# A helical minibinder against a PadR domain

The target was an Actinomycetes protein containing the N-terminal domain of a PadR transcription regulator.

Target sequence: MSIRNGLLALLAERPMYGYQLRAEFESRTGSTWPLNIGQVYTTLRRLERDGLVEGDEDPGPQAPAGGEGRGIVYRLTAAGHAAARNWWTKPVSRRTAGRDELAIKLALAVTEARR

The site combined a helix and loop early in the chain with a longer stretch near its end. A 94-residue minibinder met it through three helices.

Starting binder: DKLGDVIDDAEGYLEAVKDDEEELEEFLKDFRKIYKFLFKVQKKKIKTEEERERFKQLKRFFIRVVRIVKEGGPSIPEADELLEEIEEEEEEEE

Folding the sequences together gives this model.
């Protein structure tokens, strides 16, 4: 699903709390693909299980109170960075789902803040 | 770089669906929505020359999409709508 890869791409730019990741995704894509916080944490758990993402439980002053994963800063593993790089270079599916993925890629690529 | 690769992929997608009027209409609807957001909202927030160049590159791509569709056969109303968005954005530039 394009949400999974969009989150990997954002984490490749910098580590984030889950709430920041949701906010960043919606900010960059204009809420074209609404994303609730539960979807973000479900996706992050799957990415951790797959070895692509890891969490750091040493919360900083910006950490939100309580809840699942709320005090955890997420970052990509080496495999996660490789998956993100592969996503950027791999042509999207020529099926219907590929349109959403192209639009997400355009939005994230044109708004990339890194130097 | 990333944007260039994505644009190339999007042009390939367009070529693959250009003979399917329904898919082309949906492609154009999706891309008009993202054009509106990027050029009416996000472009106003850019601060670096690198970002400005990326938006110029992307705008050239959208103009090419309109040209390809309008040259490709039957009129597709969504291509006219995308062109209108581009022209409105250009008129708003100072």
């Amino acid at each position: 699903m394009s949400i999974r890869n969009g989150l990997l791409a954002l984490l490749a730019e910098r580590p984030m709390y889950g709430y920041q990741l949701r906010a960043e995704f919606e900010s960059r894509t204009g809420s074209t693909w609404p994303l609730n916080i539960g979807q973000v944490y479900t996706t992050l758990r799957r990415l951790e299980r797959d070895g692509l993402v890891e969490g750091d439980e040493d919360p900083g002053p910006q950490a939100p109170a309580g809840g699942e994963g709320r005090g955890i800063v997420y970052r990509l593993t080496a495999a996660g960075h490789a998956a993100a790089r592969n996503w950027w270079t791999k042509p999207v599916s020529r099926r219907t789902a590929g349109r959403d993925e192209l639009a997400i890629k355009l939005a994230l690529a044109v708004t990339e803040a890194r130097r | 770089d990333k944007l260039g690769d994505v644009i190339d992929d999007a042009e390939g997608y367009l070529e693959a669906v250009k003979d399917d009027e329904e898919e082309l209409e949906e492609f154009l609807k999706d891309f008009r929505k993202i054009y509106k957001f990027l050029f009416k909202v996000q472009k106003k927030k850019i601060k670096t020359e690198e970002e400005r160049e990326r938006f110029k590159q992307l705008k050239r791509f959208f103009i090419r999409v309109v040209r390809i569709v309008k040259e490709g056969g039957p009129s597709i109303p969504e291509a006219d709508e995308l062109l209108e968005e581009i022209e409105e954005e250009e008129e708003e530039e100072e």

All structures and binding effects here, however plausible, were computed rather than measured. Each mutant was built on the best design so far, called the parent, and compared with it. Changed residues belong to the binder, and the residues they touch to the target.

## Helix 1 and the neighboring helix 2

The first mutant combined Y13W, F27E and E50L. Y13 had rested on target V92, R94, G98, R99 and L102 and hydrogen-bonded to the R95 backbone; F27 had lain against R99, and E50 had grazed R114. The changes were predicted to make the binder less potent. W13 kept only R94 and L102, and E27 scarcely reached R99, so poorer packing at either position may have been responsible.

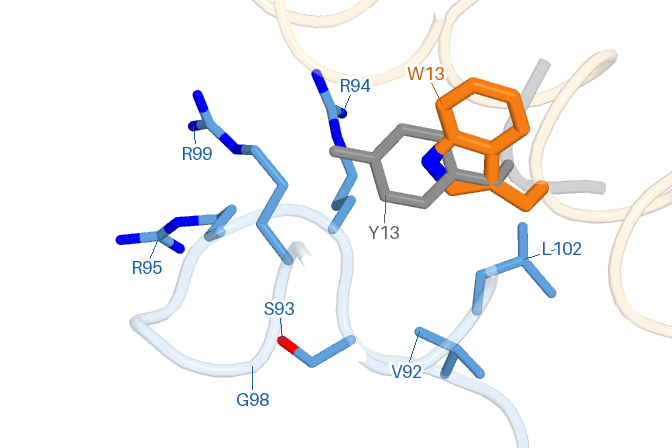
Y13W beside target R94, R95, R99 and L102, with the old side chain gray, the new one orange and target residues blue. The close-ups each come from a single predicted structure, whose polar contacts are dashed; the text goes by what most predictions agree on, which may be fewer bonds.

Next came K2N, V6A and F37H. K2 had touched target W88 and formed a salt bridge with E112, V6 had contacted W88, K105 and L106, and F37 had covered R28, T29 and G30. In the model, this mutant held on about as tightly as the parent, which was retained. N2 hydrogen-bonded to E112, A6 kept only K105, and H37 hydrogen-bonded to the S27, R28 and G30 backbone. Gains and losses may have cancelled.

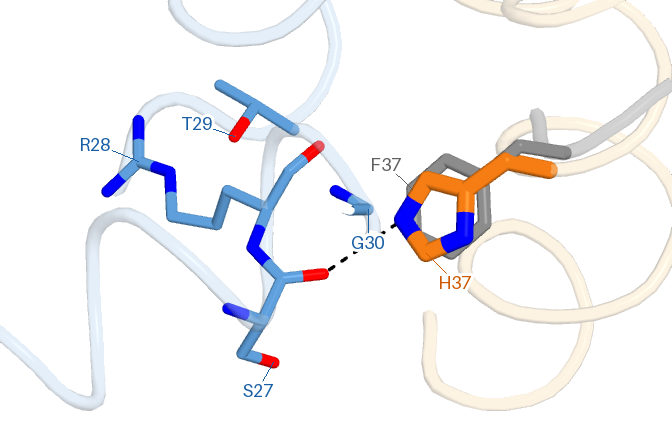
F37H beside target S27, R28, T29 and G30.

Y13R and L38I replaced the tyrosine near target R94 and a leucine touching A107 and V110. Predicted affinity fell. R13 hydrogen-bonded to the S93 backbone instead of R95 and lost L102, while I38 lost A107. A positive charge between target R94 and R99 was probably also unwelcome.

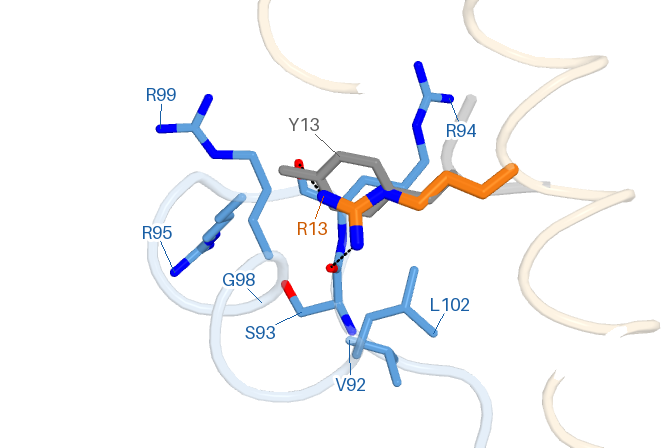
Y13R beside target S93, R94, R95 and R99.

A10L and Y13W enlarged neighbors that both touched target L102. The pair was expected to lower potency. L10 additionally reached L106, but W13 again lacked the R95 hydrogen bond, suggesting that extra bulk could not replace tyrosine's hydroxyl.

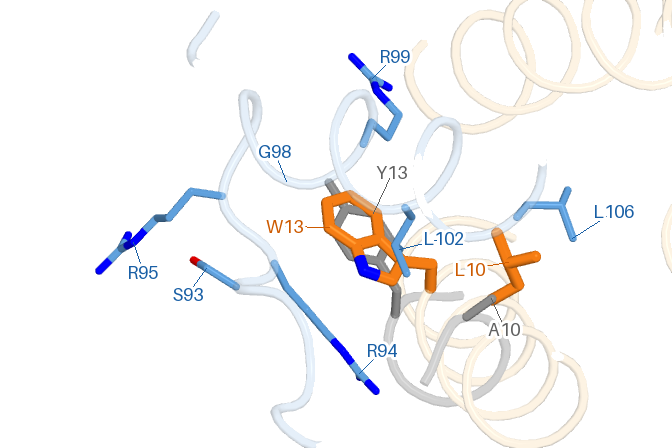
Y13W and A10L beside target R94, R95, L102 and L106.

## The V110 patch and the interface edges

K2E and R54L removed the lysine paired with target E112 and an arginine that hydrogen-bonded to the A109, V110 and E112 backbone. The modelled grip was looser than the parent's. E2 faced a like charge in E112, and leucine could not donate arginine's hydrogen bonds. Either could explain the decline.

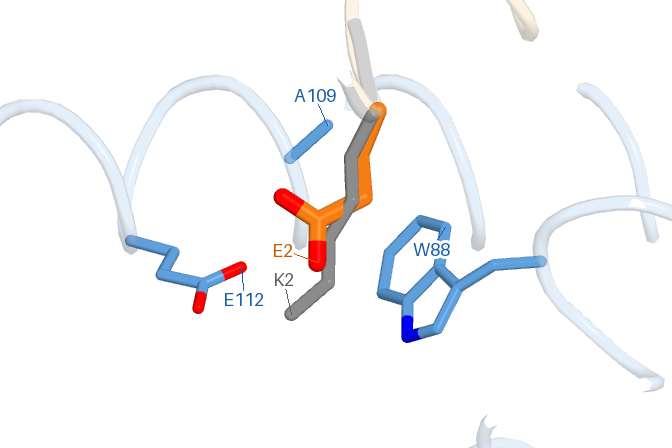
K2E beside target W88, A109 and E112.

F27W, F37L and L58M exchanged hydrophobic residues that had touched target R99, the R28–G30 segment, and L106 and V110, respectively. Computed affinity dropped. W27 and M58 kept their partners, but L37 lost R28, and binder L38 and R54 lost A107 and A109. These modest shifts identified no clear cause.

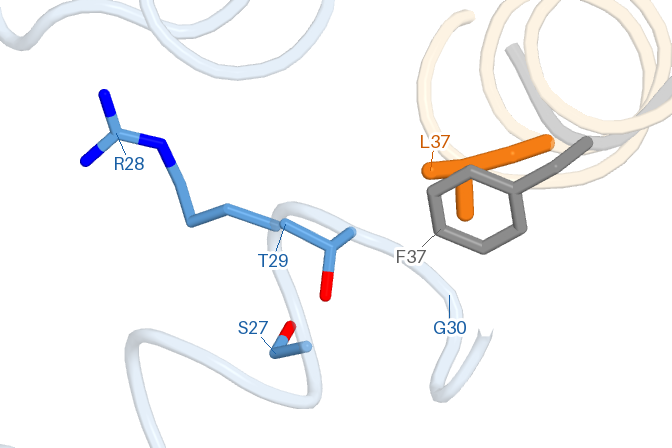
F37L beside target S27, R28, T29 and G30.

E50D and L58D altered a glutamate skimming target R114 and the leucine against L106 and V110. The binder was predicted to become far less potent. D50 made no steady contact, while D58 paired with R114 but lost L106. The salt bridge probably could not repay the cost of placing a charge on a hydrophobic patch.

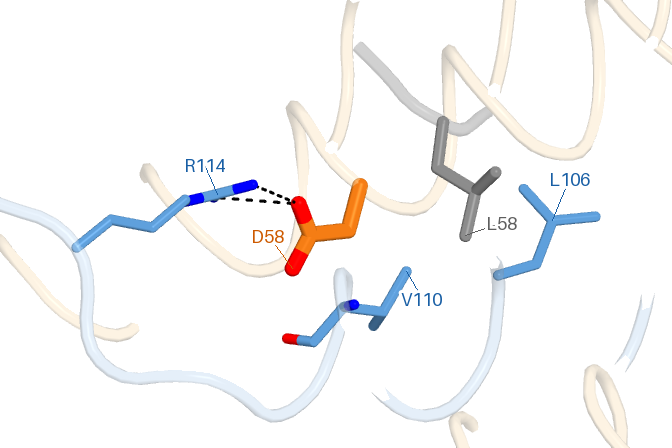
L58D beside target L106, V110 and R114.

D9Y came with F31L. D9 had touched target P91 and L102, hydrogen-bonded to the V92 backbone and paired with R94; F31 had lain on L102 and L106. The modelled hold became much looser. Y9 shifted to T89, K90 and P91, and L31 only brushed L106. Both lost L102, plausibly weakening the hydrophobic center.

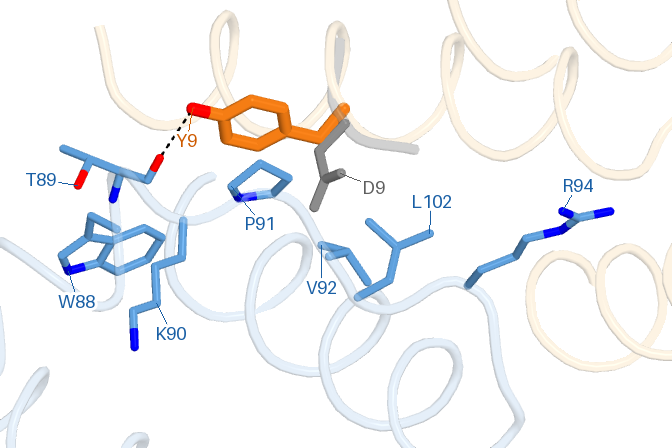
D9Y beside target T89, K90, P91, V92 and R94.

## The middle of helix 2 and the P91 loop

D30T, F37H and E51Q followed. D30 had paired with target R99 but sat near the like-charged D100, F37 had covered R28–G30, and E51 had no steady partner. Predicted affinity rose, and this mutant became the parent. T30 touched the target only lightly, Q51 stayed clear, and H37 again hydrogen-bonded to the S27, R28 and G30 backbone. Those bonds and relief of the D100 repulsion may both have helped, though no change was tested alone.

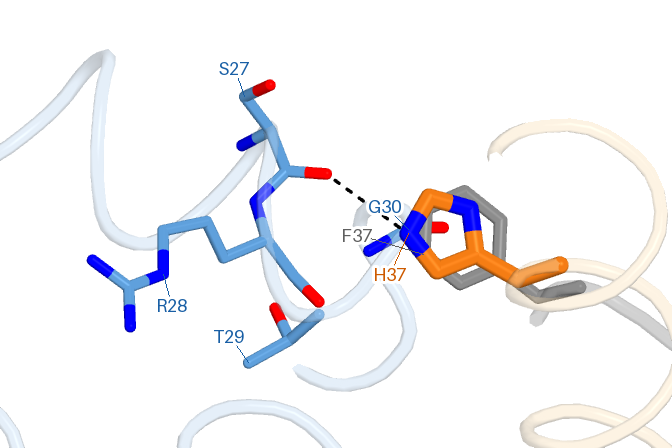
F37H beside target S27, R28, T29 and G30.

D5T and I34L changed an aspartate without steady contacts and an isoleucine touching target W33 and A107. They were predicted to increase potency, and both were carried into a new parent. T5 grazed W88 and T89, L34 settled on A103 and L106, and binder T30 gained a hydrogen bond to R99. Leucine's different branching may have fitted the target helix better.

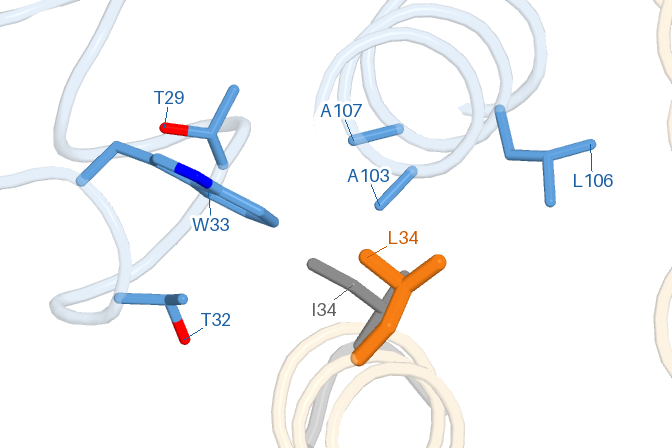
I34L beside target W33, A103, L106 and A107.

D9Q, D20S and K33N replaced the aspartate paired with target R94, a loop residue away from the target, and a lysine skimming T32. The computed hold was about as tight as before, so the parent stayed. S20 and N33 made no steady contacts. Q9 kept P91 and hydrogen-bonded to K105 and the W88 backbone, perhaps compensating for the lost salt bridge.

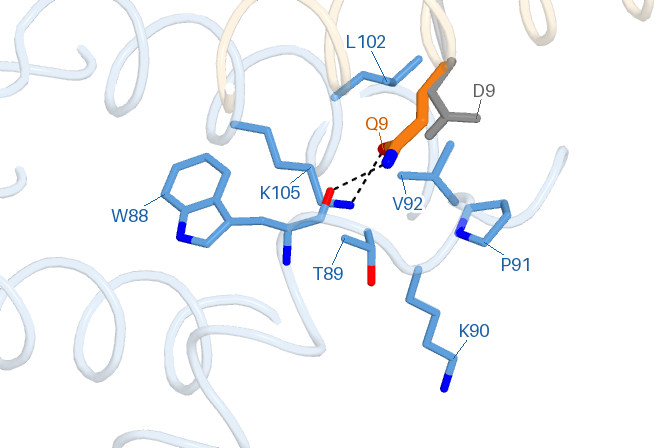
D9Q beside target W88, P91 and K105.

D9E and T30S altered that same aspartate and the threonine that touched target W33 and hydrogen-bonded to R99. Predicted affinity fell sharply. E9 paired with K105 instead of R94, while S30 lost W33 and the hydrogen bond. Since Q9 had also given up R94, threonine's loss was a reasonable suspect, but the contacts did not fully explain so large a drop.

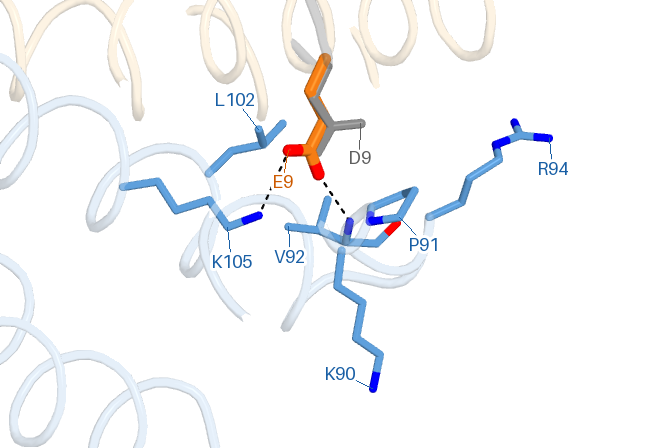
D9E beside target V92, R94 and K105.

## Helices 2 and 3 along the target's last helix

E23L, L38F and L58K replaced a glutamate paired with target R99, the leucine on A107 and V110, and the leucine on L106 and V110. The binder was expected to be much less potent. L23 touched T96 and R99, F38 traded V110 for R28 and T111, and K58 hydrogen-bonded to the V110 backbone but lost L106. As with D58, charge probably suited this patch poorly.

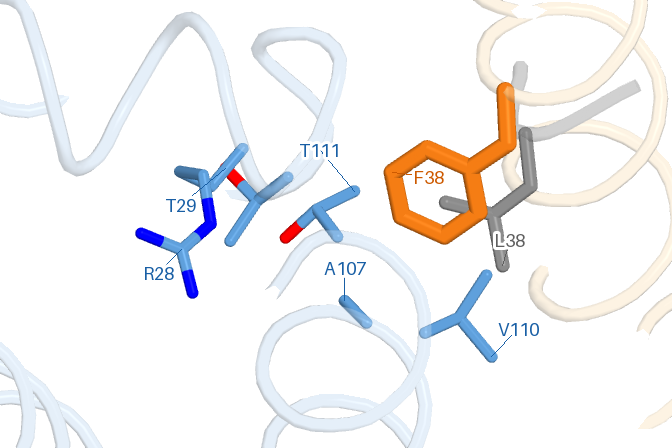
L38F beside target R28, A107, V110 and T111.

E23M, Q42E and F61Y came next. E23 had paired with target R99, Q42 had hydrogen-bonded to S27 and touched T111, and F61 had grazed L106. The mutant was modelled to hold about as tightly as the parent, which remained. M23 moved to R95, Y61 lost contact, and E42 exchanged S27 for a salt bridge with R114, possibly offsetting the losses.

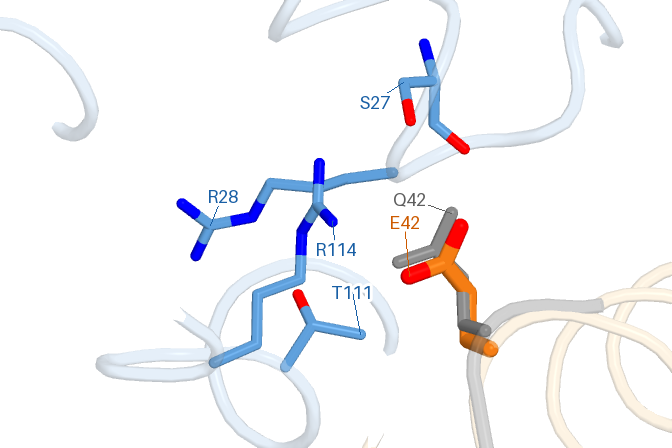
Q42E beside target S27, T111 and R114.

K2E, R54Y and F55K removed the partner of target E112, the arginine bonded to the nearby backbone, and a phenylalanine on V110. Computed affinity dropped steeply. E2 again faced E112, Y54 merely brushed V110, and K55 made no steady contact. Charge pairing, hydrogen bonding and packing probably suffered together.

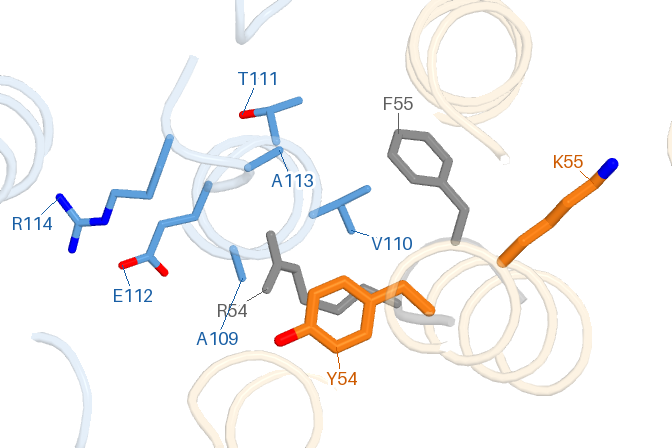
R54Y and F55K beside target A109, V110, E112 and R114.

A10V, L34Q and E50R changed the alanine on target L102, the leucine on A103 and L106, and a glutamate that in this parent paired with R114. They were predicted to make the binder far less potent. V10 kept L102, Q34 hydrogen-bonded to the A103 backbone but lost L106, and R50 left R114. Lost hydrophobic contact and the reversed charge were both likely costs.

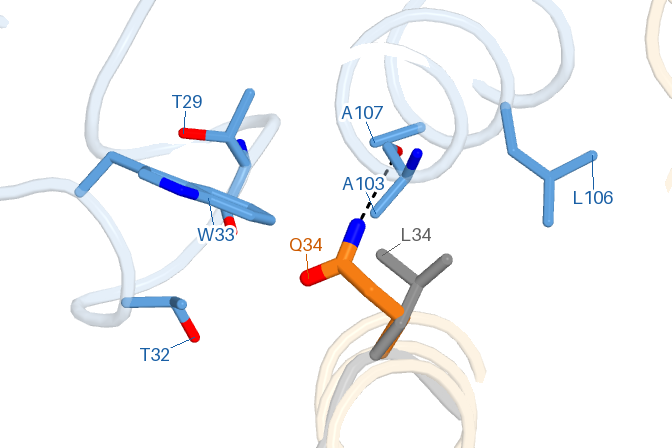
L34Q beside target W33, A103 and L106.

## The whole interface

The best design carried D5T, D30T, I34L, F37H and E51Q. It was predicted to bind far better than the starting binder, with a confidently modelled interface.

Final binder: DKLGTVIDDAEGYLEAVKDDEEELEEFLKTFRKLYKHLFKVQKKKIKTEEQRERFKQLKRFFIRVVRIVKEGGPSIPEADELLEEIEEEEEEEE

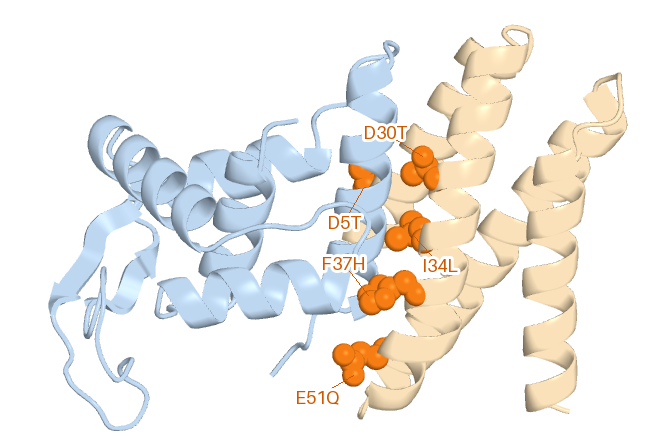
The final complex, with the target pale blue, the binder pale orange and side chains differing from the start as orange spheres.

Because changes came in groups, the preferences at single positions remained inferences. The predictions favored a hydrophobic center, with binder A10, F31, L34, L38, F55 and L58 covering target L102, A103, L106, A107 and V110. Around it they favored side chains able to hydrogen-bond: binder Y13 to the R95 backbone, T30 to R99, H37 to the S27–G30 backbone, and R54 to the backbone around V110. At the edges, binder K2 and E50 complemented target E112 and R114, while position 9 accommodated aspartate or glutamine.

The predictions argued against charged or polar residues at binder positions 34, 55 and 58, tryptophan or arginine at 13, loss of arginine at 54, and charge reversal at 2 or 50. A new salt bridge or hydrogen bond did not appear to make up for lost packing on target L106.